User: Which surface does this nanobody cover on its target, a bacterial cytoplasmic protein?

Target: MAKRNDATIPLPAESDPDKYRIVFENERVRVYDYKDKPGDKTKLHHHDAFILHTLSPFKRKLTFENGESVVREFKGGETIWSEAQNHIGENVGDTNTHVLIIELK

Starting nanobody: QVQLVESGGGLVQAGGSLRLSCAASGSTFSIDVMGWYRQAPGKQRDFLAVIQTSGSTNYADSVKGRFTISRDNAKNTAYLQMNSLKVEDTAVYYCAAPYKWDLLIKYWGQGTQVTVSS

Structure prediction before any mutation:
Amino acid sequence: MAKRNDATIPLPAESDPDKYRIVFENERVRVYDYKDKPGDKTKLHHHDAFILHTLSPFKRKLTFENGESVVREFKGGETIWSEAQNHIGENVGDTNTHVLIIELK
Amino acid sequence: QVQLVESGGGLVQAGGSLRLSCAASGSTFSIDVMGWYRQAPGKQRDFLAVIQTSGSTNYADSVKGRFTISRDNAKNTAYLQMNSLKVEDTAVYYCAAPYKWDLLIKYWGQGTQVTVSS
């Protein structure tokens, strides 16, 4: 159900260009360098399925369209998979976020 | 290949306490993050608390100070101590976890009913 209003849900660099910077893209993948600070919160945006690789420790809350949320603390150097989703992200820790997000087209 | 089983729910008077348990079994090496959620009738499932093997925790504002999450890593069991219960805390309580290498929750327990009477 993540795509009911796909035309209205922006991509990460569209919704939060101050936080999501595209650092590589071809016909198969798109890579974001994502950064934020404690208390920062994104707008709702869409991710294709991706690998997340953390470059710093941080604690993040994701809130989905159905209102459910998950909270997780990461160490630097973690590699995590995710299916495609629409979410709002929030830094709920006390350190800056720095992560690479490798989306698969 | 992981099962989560909640226990400890029941009927309790407002102001009382309950302690919920969530035991993980199966391929438990794939579990680092364990969380508690609740769903009241007609409402969406709400995040309550999460704990990692490191001891790192996070709480929803609505329960901070009243609920405490803990875990016994050797038993792969998470606990939710619920104090100062209110009628508004009445819900089905769920334990949940992602795979270690997945961002999204993969495993949910069956839920345990908590009913707080006035």
């Amino acid at each position: 159900m993540a795509k009911r209003n796909d035309a209205t849900i922006p991509l990460p660099a569209e919704s939060d260009p101050d936080k999501y910077r595209i650092v590589f893209e071809n016909e198969r993948v798109r890579v974001y360098d994502y950064k934020d600070k404690p208390g920062d919160k994104t707008k709702l945006h869409h991710h294709d399925a991706f690998i997340l690789h953390t470059l710093s420790p941080f604690k993040r809350k994701l809130t989905f369209e159905n209102g459910e949320s998950v909270v997780r603390e990461f160490k630097g150097g973690e590699t995590i998979w995710s299916e495609a989703q629409n979410h709002i992200g929030e830094n709920v820790g006390d350190t800056n976020t720095h992560v690479l997000i490798i989306e698969l087209k | 290949q992981v099962q989560l089983v909640e226990s400890g729910g029941g009927l309790v008077q407002a102001g009382g306490s309950l302690r919920l348990s969530c035991a993980a079994s199966g391929s438990t090496f794939s579990i680092d993050v364990m969380g508690w959620y609740r769903q009241a009738p007609g409402k969406q499932r709400d995040f309550l608390a999460v704990i990692q093997t490191s001891g790192s925790t996070n709480y929803a504002d609505s329960v901070k100070g009243r609920f405490t999450i803990s875990r016994d890593n050797a038993k792969n069991t998470a606990y939710l101590q619920m104090n100062s219960l209110k009628v508004e805390d009445t819900a089905v309580y769920y334990c949940a976890a992602p795979y270690k290498w997945d961002l999204l929750i993969k495993y949910w327990g069956q839920g345990t009913q908590v009913t707080v009477s006035s």

Advisor: It covers mainly beta strands, including the target's stretches from Glu68 to Phe74 and Thr79 to Ser82, using its CDR loops and part of its framework. Every structure and outcome here is computed, and none is measured. Numbering runs sequentially along each chain, without an antibody scheme. Edited residues are the binder's, and the partners they touch are the target's.

User: The first trial is Ile31Leu, in CDR1, where isoleucine has no steady partner. What happens?

Advisor: The edit is predicted to be neutral. Leucine finds no lasting contact either, so the starting design remains the running best.

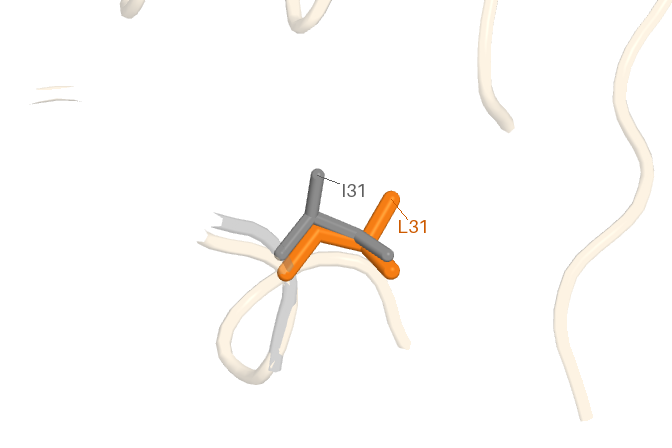
Ile31Leu, with no target residue near enough to draw; close-ups show old side chains in gray, new ones in orange and target residues in blue. Each close-up shows one of several predicted models, with close polar atoms joined by dashes; the description keeps to bonds found in a majority of the models.

User: What about Val33Glu, also in CDR1? Valine rests against Arg72.

Advisor: This is a predicted gain and becomes the running best. Glutamate keeps that packing, forms a salt bridge with Arg72 and hydrogen-bonds to the Glu73 backbone. Charge pairing probably helps, although the binder's Arg45 loses its bridge to the target's Glu68.

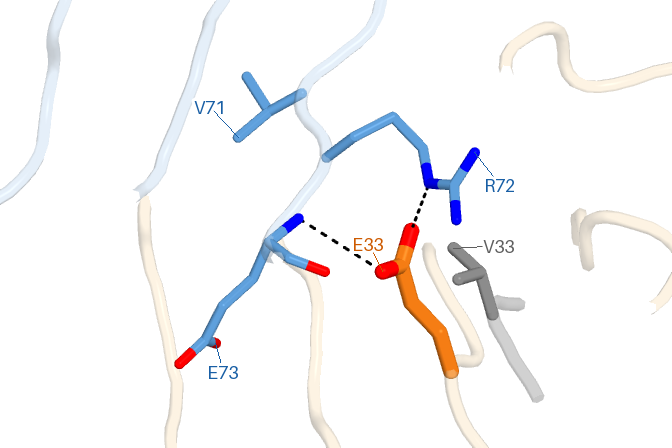
Val33Glu beside the target's Val71, Arg72 and Glu73.

User: In CDR2, Ser56 hydrogen-bonds to Glu73. How does Ser56Phe fare?

Advisor: The calculation disfavors it, and serine stays. The ring only grazes Glu73, so in this design it seems to give up a hydrogen bond for little packing.

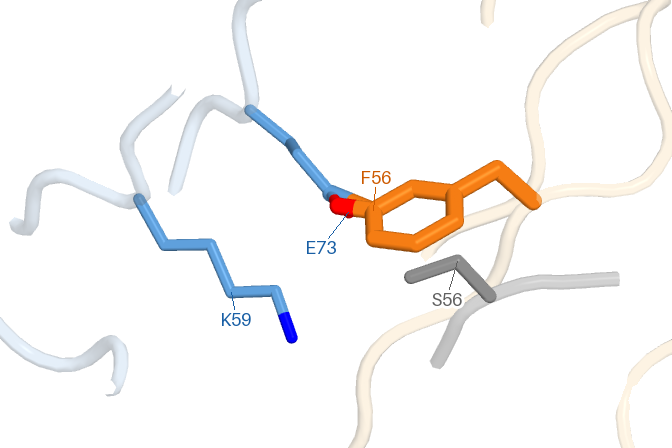
Ser56Phe with the target's Lys59 and Glu73.

User: Leu104, in CDR3, lies against Phe64, Glu83 and Gln85. What does Leu104Ser do?

Advisor: It is expected to hurt badly. No reliable binding arrangement emerges, perhaps because small, polar serine cannot cover Phe64 as leucine does.

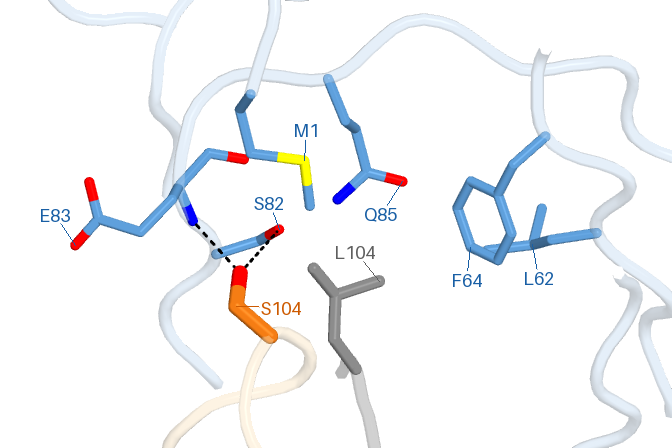
Leu104Ser near the target's Phe64, Glu83 and Gln85.

User: And Asp102Asn/Leu104Phe? Besides those leucine contacts, Asp102 in CDR3 has a backbone hydrogen bond to Arg72.

Advisor: The pair brings a large predicted loss, and the binder's placement becomes uncertain. Removing a charge near Arg72 or crowding position 104 could be responsible, but the edits cannot be separated.

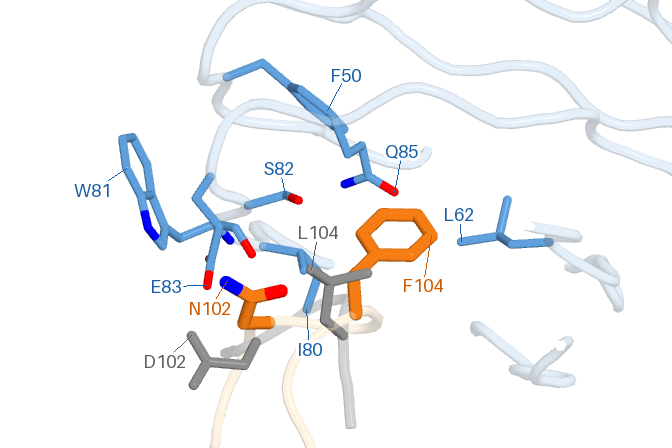
Asp102Asn/Leu104Phe laid onto the earlier pose, near the target's Phe50, Leu62, Trp81 and Gln85.

User: Glu33 has its salt bridge to Arg72 and its bond to the Glu73 backbone. What comes of Glu33Asn?

Advisor: It is predicted to be deleterious, so glutamate is kept. Shorter and uncharged, asparagine merely brushes both residues, which suggests that reach and charge matter in this setting. The binder's Ser56 also loses its bond to Glu73.

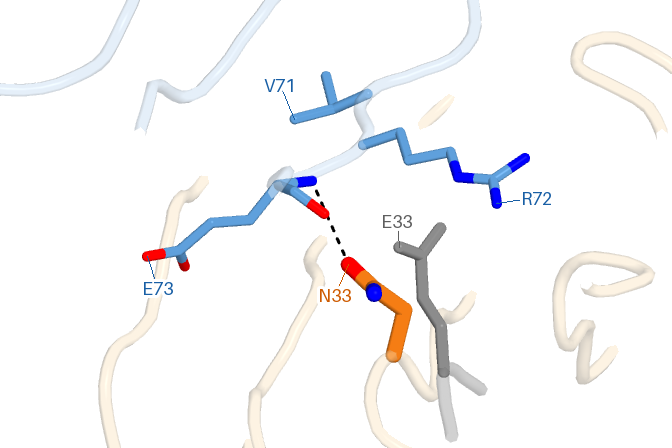
Glu33Asn beside the target's Val71, Arg72 and Glu73.

User: Next is Glu33Trp/Leu103Gln. Glu33 holds Arg72 and Glu73, while Leu103 in CDR3 nestles among Phe50, Leu62, Phe74 and Ser82, with backbone bonds to Arg72 and Trp81.

Advisor: The calculation strongly disfavors this pair and yields no dependable complex. It removes a salt-bridging residue and puts a polar amide in a largely hydrophobic pocket. Either could do the damage.

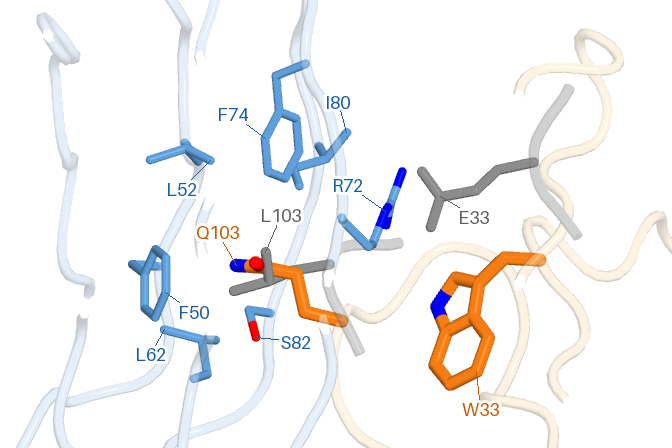
Glu33Trp/Leu103Gln with the target's Phe50, Leu62, Arg72 and Phe74.

User: What if that pocket leucine changes alone, as Leu103Thr?

Advisor: A large loss is predicted, with no settled pose. Threonine is shorter and more polar, and probably cannot fill the space between Phe50, Leu62 and Phe74.

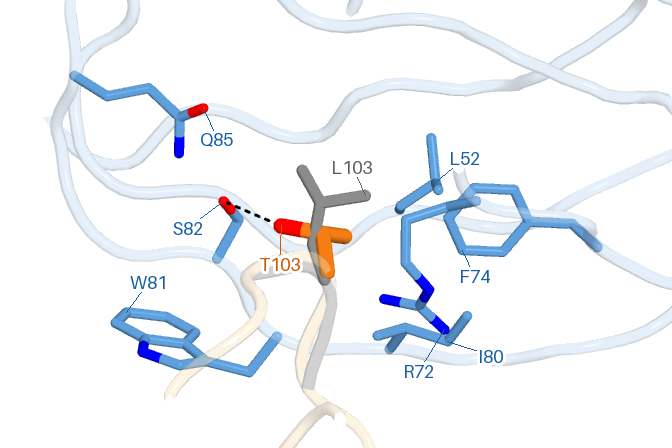
Leu103Thr near the target's Leu52, Phe74, Ile80 and Trp81.

User: In CDR2, Asn58 touches Lys59 and hydrogen-bonds to the Val92 backbone. How about Asn58Tyr?

Advisor: This edit is expected to help, and it joins Glu33 in the running best. Tyrosine lies across Lys59, Val71 and Val92, where the valines and the lysine's carbon chain plausibly suit a ring. The binder's Arg45 also regains its bridge to Glu68.

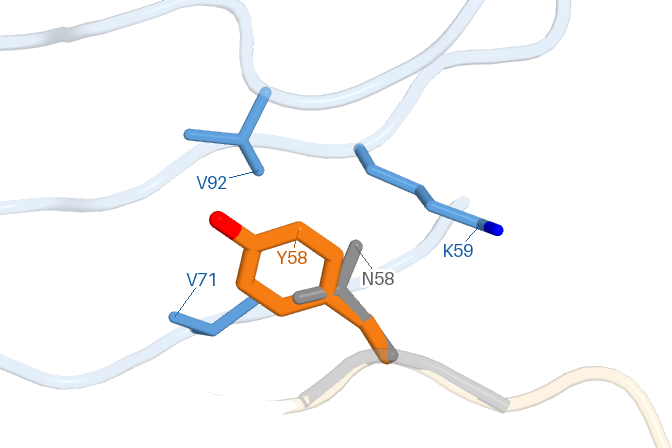
Asn58Tyr against the target's Lys59, Val71 and Val92.

User: With Tyr58 present, Ser56 still bonds to Glu73. What does Ser56Phe do now?

Advisor: The result is a predicted loss, so serine stays. The ring now meets Lys59 and Glu73, but apparently cannot repay the lost serine bond. The binder's Thr57 also loses its backbone bond to Lys59, and its Lys106 a salt bridge to Glu83.

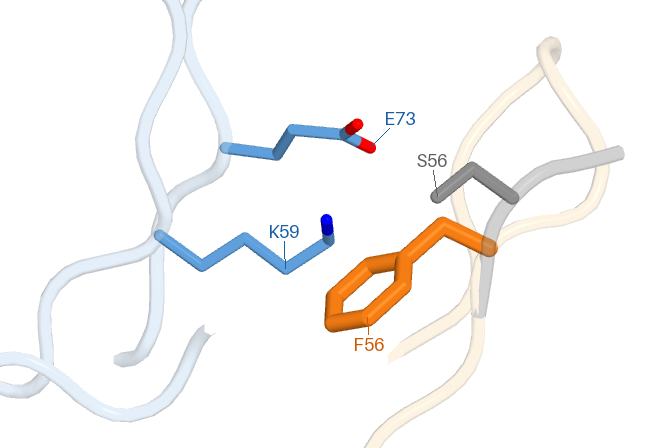
Ser56Phe in the Tyr58 design, with the target's Lys59 and Glu73.

User: How does Asp102Trp fare, replacing the residue whose backbone bonds to Arg72?

Advisor: It is predicted to be highly deleterious, leaving no trustworthy pose. A backbone bond need not depend on the side chain, so the bulk or lost charge may be disturbing the loop.

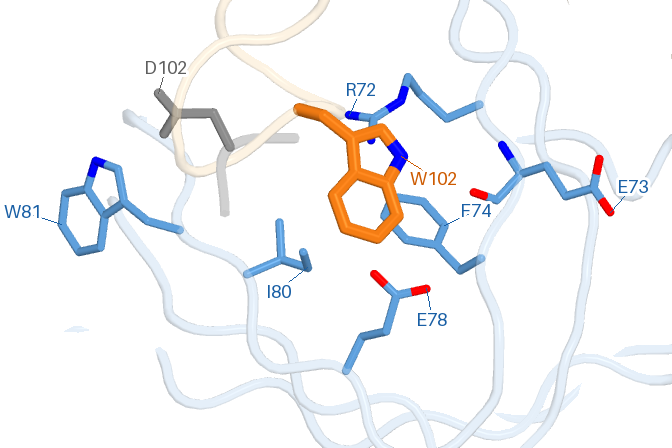
Asp102Trp laid onto the earlier pose, near the target's Arg72, Phe74, Ile80 and Trp81.

User: And Asp102Glu/Leu104Pro? Asp102 has that same bond, and Leu104 sits on Phe64 and Gln85.

Advisor: Together they are disfavored by the calculation. Glu102 preserves the bond, while Pro104 leaves Phe64 and only skims Arg72, Trp81, Ser82 and Gln85. Poorer packing is a plausible cause, though neither edit is tested alone.

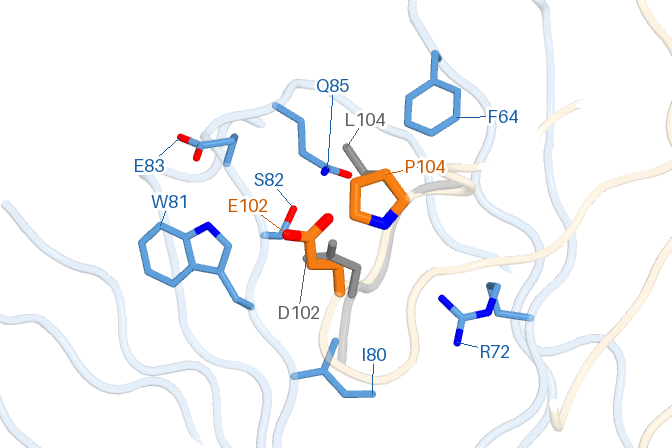
Asp102Glu/Leu104Pro with the target's Phe64, Arg72, Trp81 and Gln85.

User: Leu103 fills its pocket and pairs its backbone with that of Trp81. What about Leu103Pro?

Advisor: Expect it to hurt severely, as the predictions find no convincing placement. Proline lacks both leucine's reach and a backbone amide hydrogen, so it may spoil packing and pairing together.

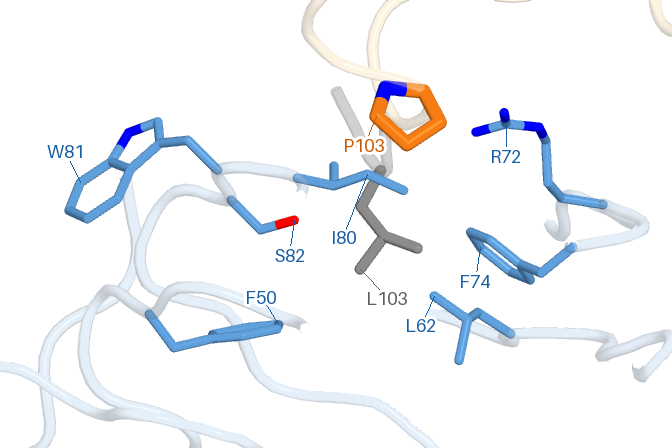
Leu103Pro among the target's Phe50, Leu62, Phe74 and Trp81.

User: Tyr58 covers Lys59, Val71 and Val92. What does Tyr58Trp bring?

Advisor: It brings a predicted loss, and tyrosine stays. Tryptophan touches the same residues, so its own contacts do not explain the result. The binder's Thr57 loses its bond to Lys59, possibly because the larger ring shifts the loop.

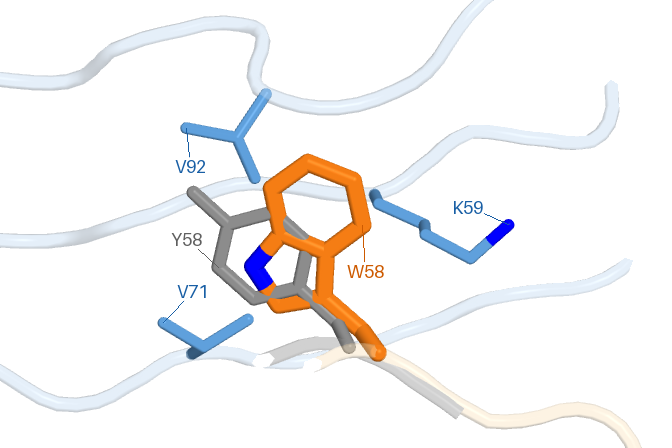
Tyr58Trp against the target's Lys59, Val71 and Val92.

User: Pro98, in CDR3, leans on Arg72. How does Pro98Ala do?

Advisor: The calculation disfavors it. Alanine scarcely reaches Arg72, and the binder's Thr57 and Lys106 lose their links to Lys59 and Glu83. Proline may supply both packing and loop stiffness.

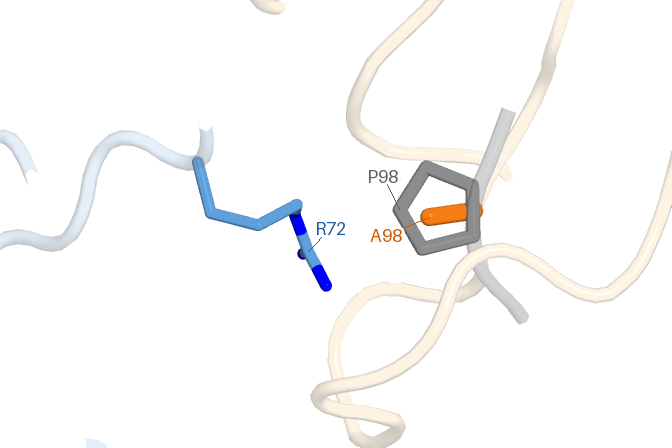
Pro98Ala beside the target's Arg72.

User: What about Tyr58Met, replacing the ring over Lys59, Val71 and Val92?

Advisor: No real change is predicted, and the running best keeps tyrosine. Methionine retains Lys59 and Val92 but misses Val71, whose backbone gains a bond from the binder's Tyr37. A flexible nonpolar chain apparently serves about as well as the ring.

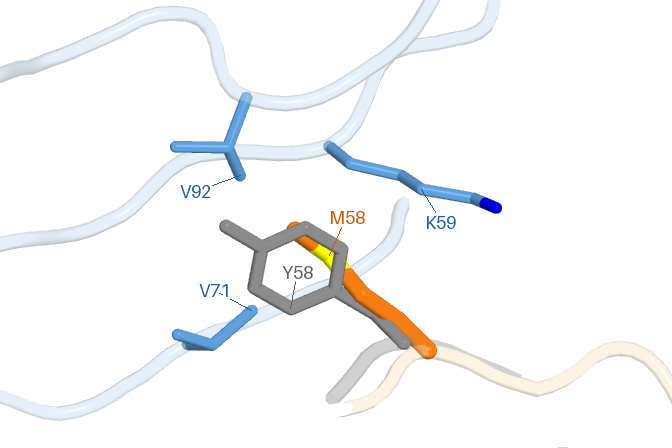
Tyr58Met with the target's Lys59, Val71 and Val92.

User: Now Glu33Val/Ser56Phe. Glu33 bridges to Arg72 and bonds to the Glu73 backbone, and Ser56 bonds to Glu73.

Advisor: The combination is predicted to be beneficial and becomes the running best. Val33 simply packs against Arg72, while Phe56 spreads over Lys59, Val71, Arg72 and Glu73. The binder's Val50 also meets Val71, and its Gln52 bonds to the Glu73 backbone. Since Ser56Phe is disfavored alongside Glu33, the positions appear coupled: valine may let the ring settle more fully.

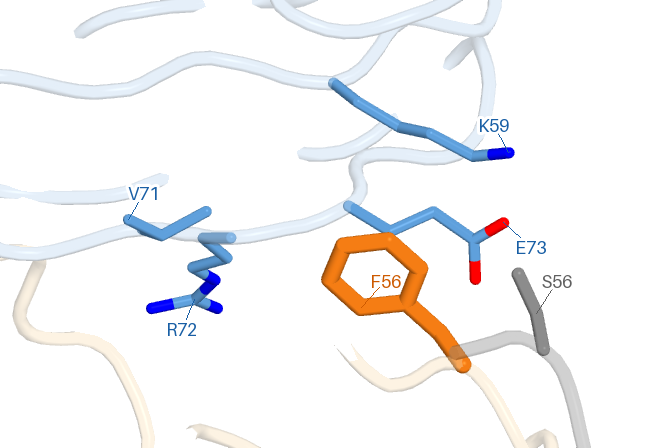
The Ser56Phe edit of this pair, with the target's Lys59, Val71, Arg72 and Glu73.

User: In this design Leu103 still contacts Phe50, Leu62, Phe74 and Ser82 and pairs with Trp81. What does Leu103Ala do?

Advisor: The predicted loss is large. Alanine keeps the backbone pairing but none of the packing, and the binder's Val33 and Asp102 lose hold of Arg72. This suggests that backbone pairing cannot make up for an empty pocket.

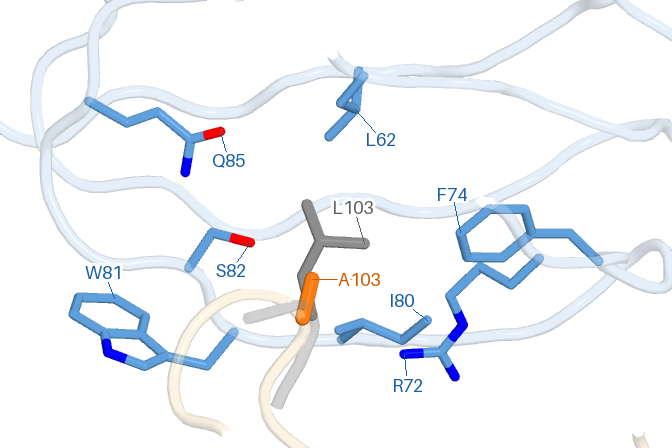
Leu103Ala near the target's Leu62, Phe74, Trp81 and Ser82.

User: And Phe56Ala, where the ring spans Lys59, Val71, Arg72 and Glu73?

Advisor: It is expected to hurt, so phenylalanine stays. Alanine touches only Glu73, and the binder's Ser54 loses its bond to that residue, although Thr57 recovers its bond to Lys59. The ring's broad coverage therefore seems to contribute when Val33 is present.

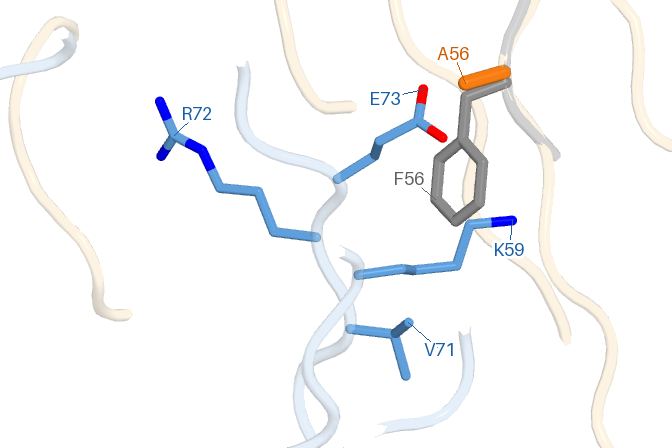
Phe56Ala with the target's Lys59, Val71, Arg72 and Glu73.

User: Which design is best overall?

Advisor: It is the one carrying Ser56Phe/Asn58Tyr, with position 33 back at its original valine. The calculation favors it strongly over the start and models its interface confidently.

Final nanobody: QVQLVESGGGLVQAGGSLRLSCAASGSTFSIDVMGWYRQAPGKQRDFLAVIQTSGFTYYADSVKGRFTISRDNAKNTAYLQMNSLKVEDTAVYYCAAPYKWDLLIKYWGQGTQVTVSS

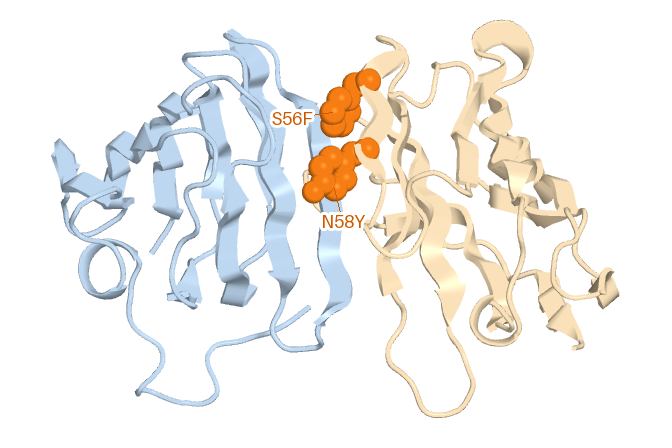
The final complex, with the target pale blue, the binder pale orange and side chains that differ from the start as orange spheres.

User: What does this target want from a binder?

Advisor: The predictions favor keeping CDR3 intact. Leu103 fills the target's Phe50, Leu62 and Phe74 pocket, Leu104 covers Phe64 and Gln85, and the backbones of the binder's Trp101 and Leu103 pair with the target's Trp81. Asp102 and Pro98 are also best retained.

In CDR2, they favor tyrosine at 58, or about equally methionine in the Glu33 design, over the target's Val71 and Val92. Positions 33 and 56 are best chosen together: Glu33 suits Ser56, but Val33 with Phe56 is preferred, packing around the target's Arg72 and Glu73.

They argue against small, polar or proline replacements at 103, serine at 104, tryptophan at 58 or 102, asparagine at 33, and Phe56 combined with Glu33.